The starting design is a nanobody modelled against a LytTR family DNA-binding domain-containing protein from Massilia.

Target: RQLGAAQGATAAAPAPAPAPLQWIRAAQGQDTRLIAIDEVIYFQSNDKYTSIFLPDGESLIRTPLSKLKEQLDPQQFWQIHRGVIVAARHVAGTRTDFRGRLHVRLKGREEQLVVSRNYVDLFRQM

Starting nanobody: QVQLVESGGGLVQVGGSLRLSCVVSGSYFSEAYLGWYRQAPGKRREMVADITDGGSTYYAGSVKGRFTISRDNAKKTSYLQMNNVKPEDTGVYYCRLDYEVVYWGQGTQVTVSS

Here is the predicted structure of the unmutated complex.
């Protein structure tokens, strides 16, 4: 996502934080797909694109994961790996394997997401 | 997209040997943990062997001393050497790759006969 012209660079009071992203526009050939943010299960970064995993499939966008993180509600979206952000509402729970490696289980899906060492504190028991 | 293809399964006599291979296509091989799991009829899938990206191995007690997991990062291949096989080793063997997402192969059948 690109910002417009630098109109807000003056010495005015700080602008309020932008509202969290509610819709994602993804190119689909000549068409645009509108993806409601509450449909997103997780994002996965790759070399050139970010994959958006949805109940009905996968879409691709060019926005880097780091830029998406800035636009997402951090209470609703958790970064669990350098290349993965998961929607909290789609998390069924976590499981630690025999080596102590933490995995996220997803509601209604078989794949497991890996929580990298830098992000395990998100899941410490309270 | 990451795909795992197991091969080398089949029929083997009790006390015999078999080597399973898992070729991984896509990214992440050298950074991932690799595993072999198995599922006997009517039982849950269980861990057999695991190897870290640094080469540290771990084995289920039932196969320790008989099975050896190894990896070849250049060939993006995981191996399970199965020696002195027993009837209880019969089952479908699945390759596992664990990095950002856990990926599974489709499985290869191993049948131990007397």
């Amino acid at each position: 996502r690109q910002l417009g012209a630098a109109q807000g660079a003056t010495a005015a009071a700080p602008a309020p934080a932008p509202a969290p992203l509610q819709w994602i526009r993804a190119a689909q050939g000549q068409d645009t797909r509108l993806i409601a943010i509450d449909e997103v299960i997780y994002f996965q970064s790759n070399d050139k694109y970010t994959s958006i995993f949805l109940p009905d499939g996968e879409s691709l966008i060019r926005t880097p994961l780091s830029k998406l993180k800035e636009q997402l509600d951090p209470q609703q979206f958790w970064q669990i790996h350098r290349g993965v952000i998961v929607a909290a509402r789609h998390v069924a729970g976590t499981r630690t394997d025999f080596r102590g490696r933490l995995h996220v289980r997803l509601k209604g899906r078989e794949e497991q997401l890996v929580v990298s060492r830098n992000y395990v504190d998100l899941f410490r028991q309270m | 997209q990451v795909q795992l293809v197991e091969s080398g399964g089949g029929l083997v006599q009790v006390g015999g040997s078999l080597r399973l291979s898992c070729v991984v296509s896509g990214s992440y091989f050298s950074e991932a943990y690799l595993g072999w799991y198995r599922q006997a009829p009517g039982k849950r899938r269980e861990m057999v062997a695991d190897i870290t990206d640094g080469g540290s191995t771990y084995y289920a007690g039932s196969v320790k001393g008989r099975f050896t997991i190894s990896r070849d990062n250049a060939k993006k291949t995981s191996y399970l050497q199965m020696n002195n096989v027993k009837p209880e080793d019969t089952g479908v063997y699945y390759c596992r790759l664990d990095y950002e997402v856990v990926y599974w192969g489709q499985g290869t059948q191993v049948t131990v006969s007397s």

Residues are numbered sequentially along each chain, not by an antibody scheme. All structures, and every verdict on whether a mutation strengthens, weakens or maintains binding, come from computation rather than experiment.

The binder's Y33, M47, D50, T52, S56 and Y58 gather around the target loop bearing F98 and R99. In CDR3, binder D98 meets target R101 and H103, while binder E100 lies against target H81, G83 and V84. The backbone at binder positions 100 and 102 pairs with a target strand at V114 and Q112. Each variant is compared with the parent, the best design so far.

What does D50L in the binder's CDR2 do? It brings a large predicted loss. The aspartate touches target F98 and holds target R99 through a salt bridge and a backbone hydrogen bond. With leucine, the binder cannot be placed reliably, plausibly because a hydrocarbon side chain cannot balance the arginine's charge.

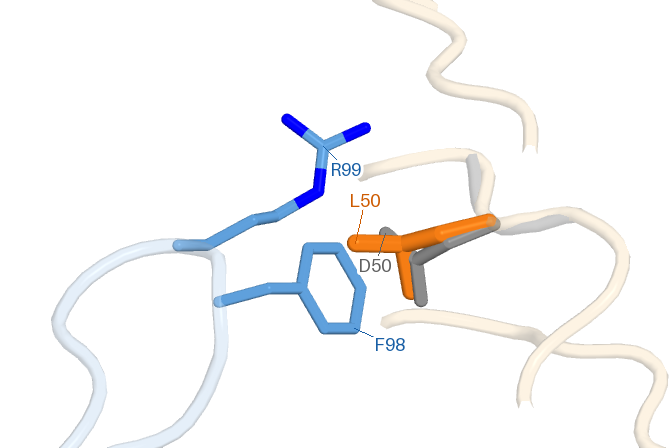
D50L laid onto the parent's pose near target F98 and R99, with the old side chain gray, the new one orange and target residues blue. These views use one predicted model apiece and draw its polar contacts as dashes; the text follows the consensus of the predictions, so the two can differ.

How does the nearby T52S fare? This variant is predicted to bind more tightly and becomes the parent. Threonine rests against target R99, whereas serine, a methyl group smaller, only grazes it. Binder D98 also loses packing and a backbone hydrogen bond with target R101. These lost contacts do not explain the gain, though less crowding beside R99 might.

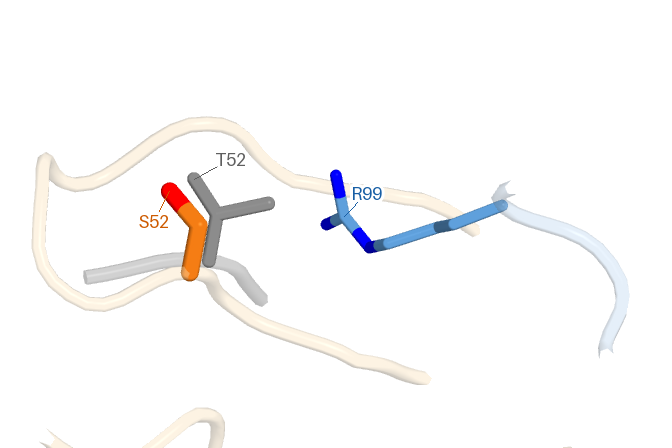
T52S beside target R99.

What follows from E100R in CDR3? A predicted loss. Arginine keeps the packing against target H81, G83 and V84 and the backbone pairing with V114, and trades a hydrogen bond to target Q44 for bonds to S45. However, binder Y99 loses its packing and backbone hydrogen bond with target H81, suggesting that the longer, positive side chain unsettles its neighbor.

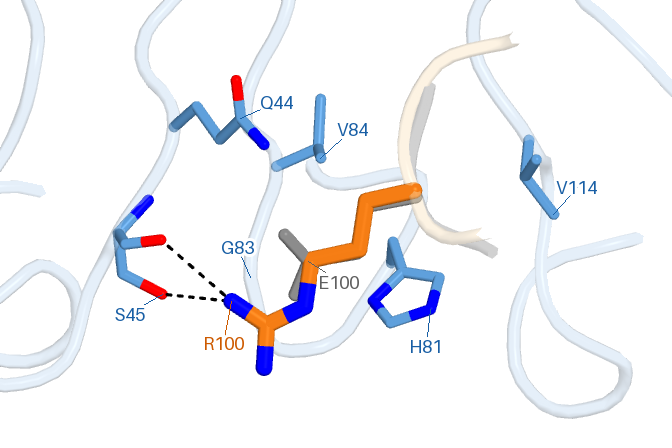
E100R among target Q44, S45, H81, G83, V84 and V114.

And E100V at the same position? The predicted loss is large. Of glutamate's contacts, only the backbone bond to target V114 survives, and binder Y99 again lets go of target H81. Short, branched valine probably cannot reach the surface that glutamate covers.

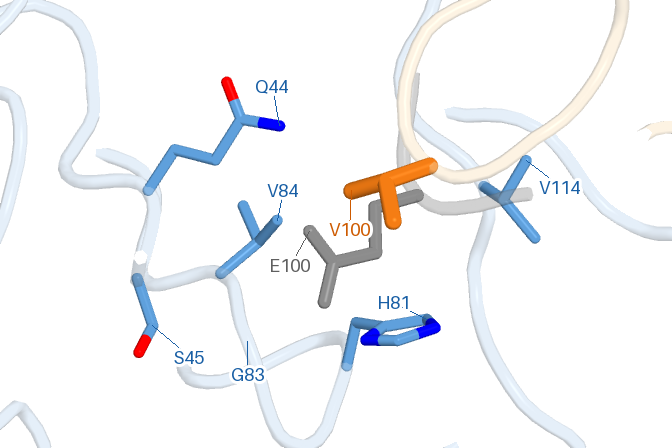
E100V with target Q44, S45, H81, G83, V84 and V114.

What happens with Y33K in CDR1? The variant is predicted to bind far more weakly. The tyrosine lies against target R99 and R101, and with lysine no dependable binding arrangement emerges. An aromatic ring is a good partner for arginine, whereas another positive charge would likely be repelled.

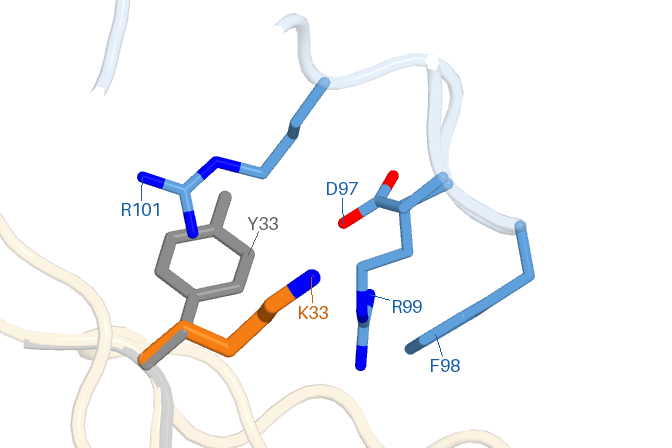
Y33K laid onto the parent's pose near target D97, F98, R99 and R101.

How does R96Q, at the base of CDR3, compare? It gives a predicted loss. In the parent, this arginine hydrogen-bonds to target H103, but glutamine finds no lasting partner, perhaps for lack of reach. The backbone hydrogen bond between binder D50 and target R99 also disappears.

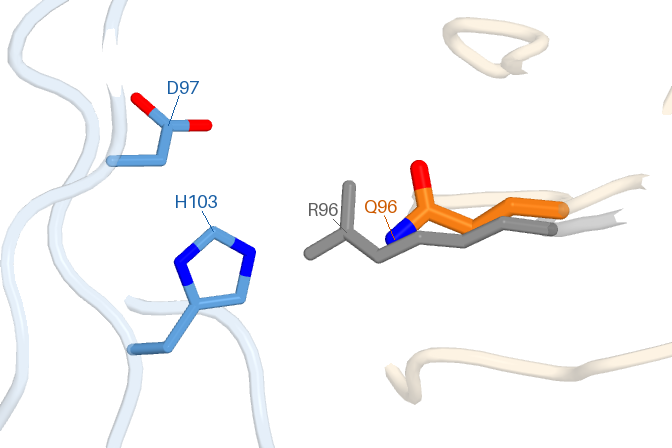
R96Q near target D97 and H103.

What does S52Y do in CDR2? Predicted binding is much weaker. Serine only brushes target R99, and the tyrosine variant has no trustworthy placement on the target. A bulky ring may simply not fit beside this loop.

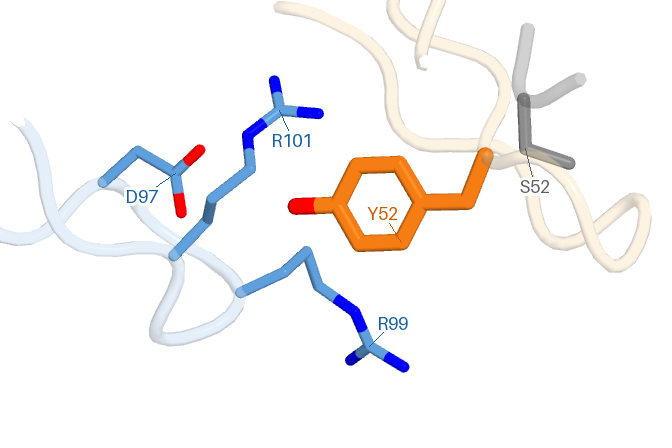
S52Y with target D97, R99 and R101.

Back in CDR3, what comes of R96Y? A large predicted loss results. Tyrosine gives up the hydrogen bond to target H103 and makes only glancing contact with target F98. Binder Y37 newly settles against F98, but binder D50 again loses its backbone bond with target R99. The added aromatic contact apparently cannot replace those polar links.

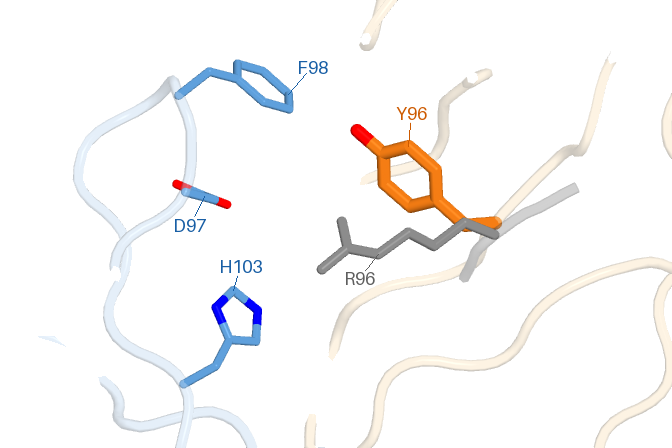
R96Y near target D97, F98 and H103.

Where does S52I leave the design? It is predicted to bind more weakly. Isoleucine lacks even serine's light touch on target R99. Binder D50 and S56 lose their backbone bonds with that arginine, and D50 comes away from target F98. Binder E31 gains a salt bridge to target R82 and binder D98 regains its backbone bond with target R101, but binder R96 now sits near the like-charged target R99. Extra bulk at position 52 seems to shift the grip on the loop.

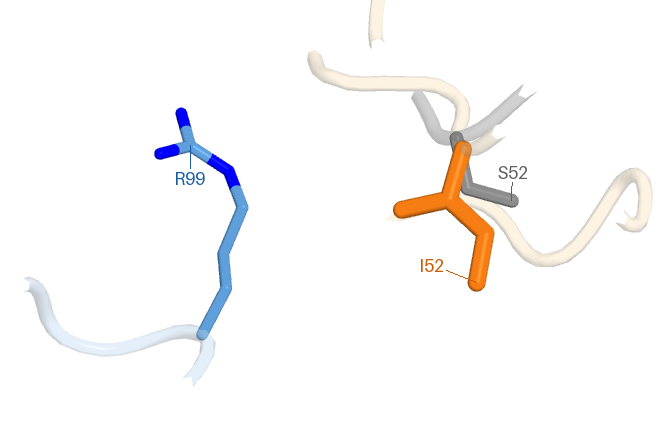
S52I beside target R99.

What is the effect of R96T? The predicted loss is large. Threonine makes no persistent target contact, so the bond to target H103 goes, as does binder D50's backbone bond with target R99. Glutamine and tyrosine share both losses, which suggests that the arginine also helps position the neighboring part of the interface.

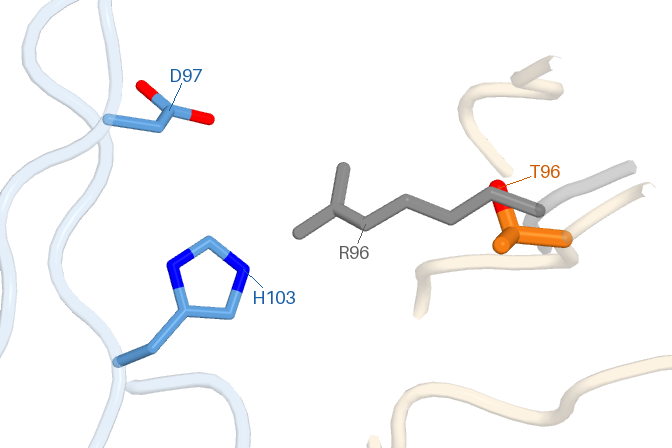
R96T near target D97 and H103.

How does V101P in CDR3 turn out? Binding is predicted to be far weaker. Valine nestles against target E111 and L113, between the two binder residues that pair with the target strand. The proline variant yields no convincing complex, possibly because its ring constrains the backbone where that pairing forms.

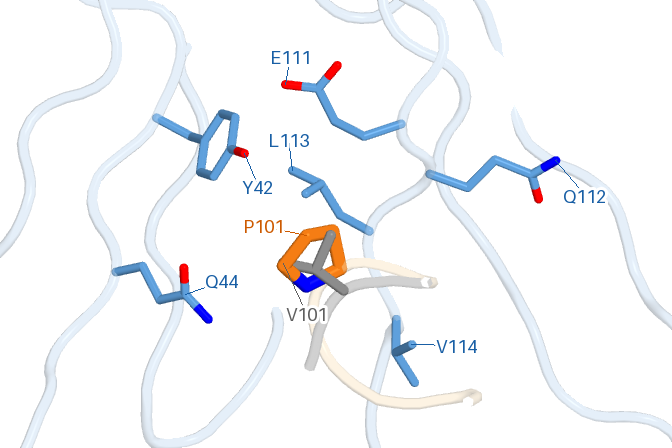
V101P laid onto the parent's pose near target Y42, Q44 and E111 through V114.

What about E100Q? It is a predicted gain, and the parent now carries T52S/E100Q. Glutamine keeps the hydrogen bond to target Q44, the packing against H81, G83 and V84, and the pairing with V114. It adds a hydrogen bond to the backbone of target S45, while binder D98 loses its packing against target H103. The amide can donate hydrogen bonds as glutamate cannot, and shedding the charge may make the side chain easier to bury.

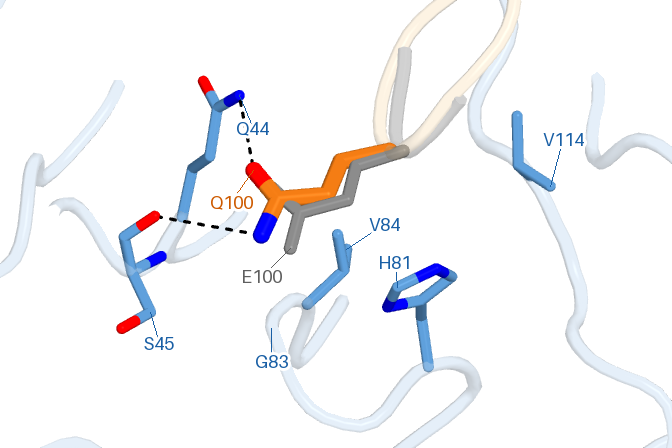
E100Q among target Q44, S45, H81, G83, V84 and V114.

What does S30D in CDR1 do? Predicted binding is essentially unchanged, and the mutation is not kept. Neither serine nor aspartate stays in contact with the target, so the new charge presumably has little to act on.

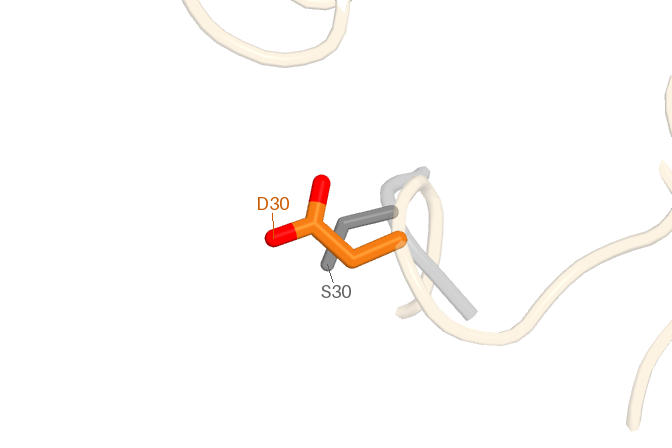
S30D, with no target residue close enough to be drawn.

How does V102Y in CDR3 fare? It produces a large predicted loss. Tyrosine retains valine's packing and backbone pairing with target Q112 and also reaches target H103. Elsewhere, binder Y99 gains a hydrogen bond to target R82, while binder Y28 loses one to the backbone of target S45. The larger ring may nudge the binder out of position, but the contacts do not account for so great a loss.

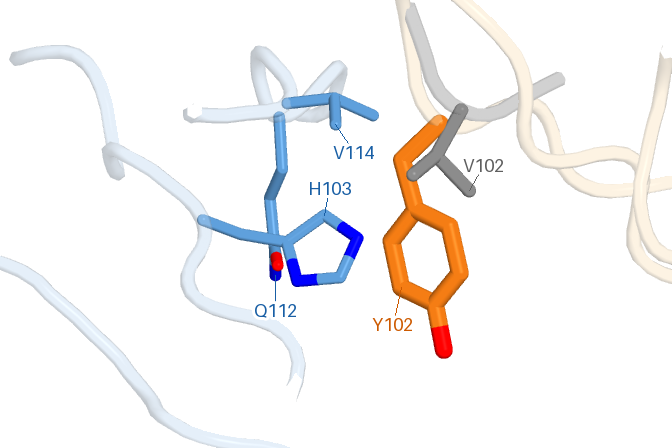
V102Y with target H103, Q112 and V114.

And V101W next door? This variant is predicted to bind much more weakly. Valine fits against target E111 and L113, whereas tryptophan leaves the binder's placement uncertain. Its double ring is probably too large to let the two backbones pair.

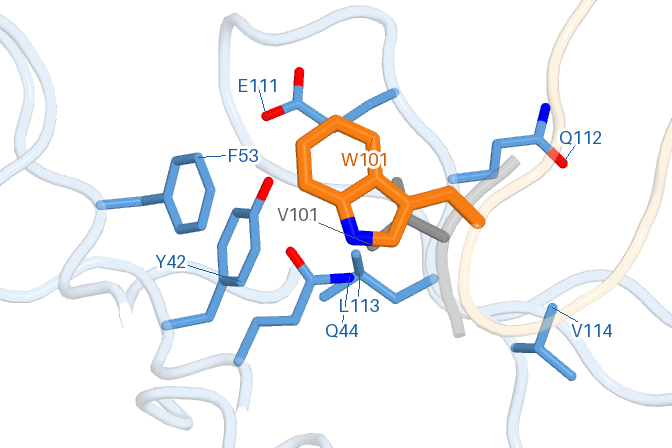
V101W laid onto the parent's pose near target Y42, Q44, F53 and E111 through V114.

What comes of Q100M? It is predicted to bind about as well as the parent, which keeps glutamine. Methionine forfeits the hydrogen bonds to target Q44 and S45 but preserves the packing against H81, G83 and V84 and the pairing with V114. This suggests that reach and neutrality matter more here than side-chain hydrogen bonds.

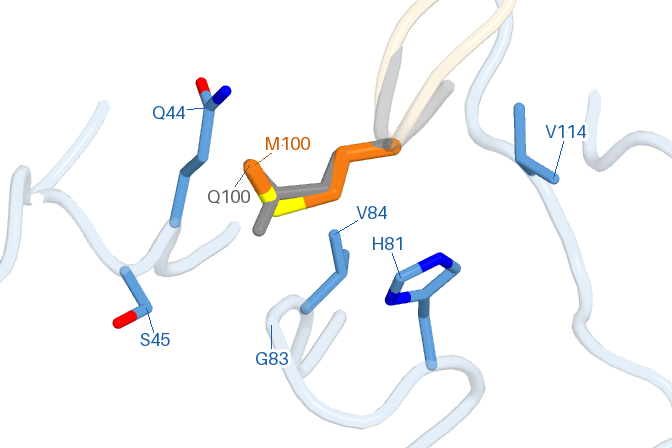
Q100M among target Q44, S45, H81, G83, V84 and V114.

The best design overall is T52S/E100Q, predicted to bind far more tightly than the start, with a confidently modelled interface.

Final nanobody: QVQLVESGGGLVQVGGSLRLSCVVSGSYFSEAYLGWYRQAPGKRREMVADISDGGSTYYAGSVKGRFTISRDNAKKTSYLQMNNVKPEDTGVYYCRLDYQVVYWGQGTQVTVSS

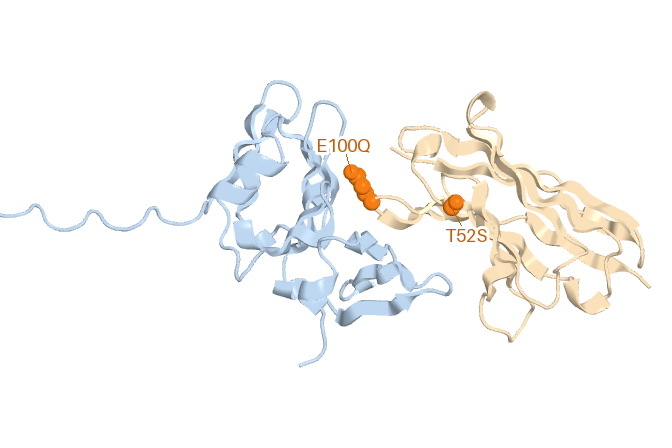
The final complex, with the target pale blue, the binder pale orange and the side chains of binder S52 and Q100 as orange spheres.

The predictions favor a binder that holds both the target's F98 and R99 loop and its Q112 to V114 strand. At the loop, they favor aromatic Y33, acidic D50 and a small residue, serine, at binder position 52. Binder M47 and Y58 cover target F98, and binder D98 forms a salt bridge with target R101, though no variant tests these. Arginine is preferred at binder position 96, even if its bond to target H103 is not among the final contacts.

Along the strand, the predictions favor a long, neutral side chain such as glutamine or methionine at binder position 100, followed by compact valines at 101 and 102. They argue against lysine at 33, leucine at 50, bulk at 52, charge or a short branched side chain at 100, proline at 101, and large aromatic rings at 101 or 102.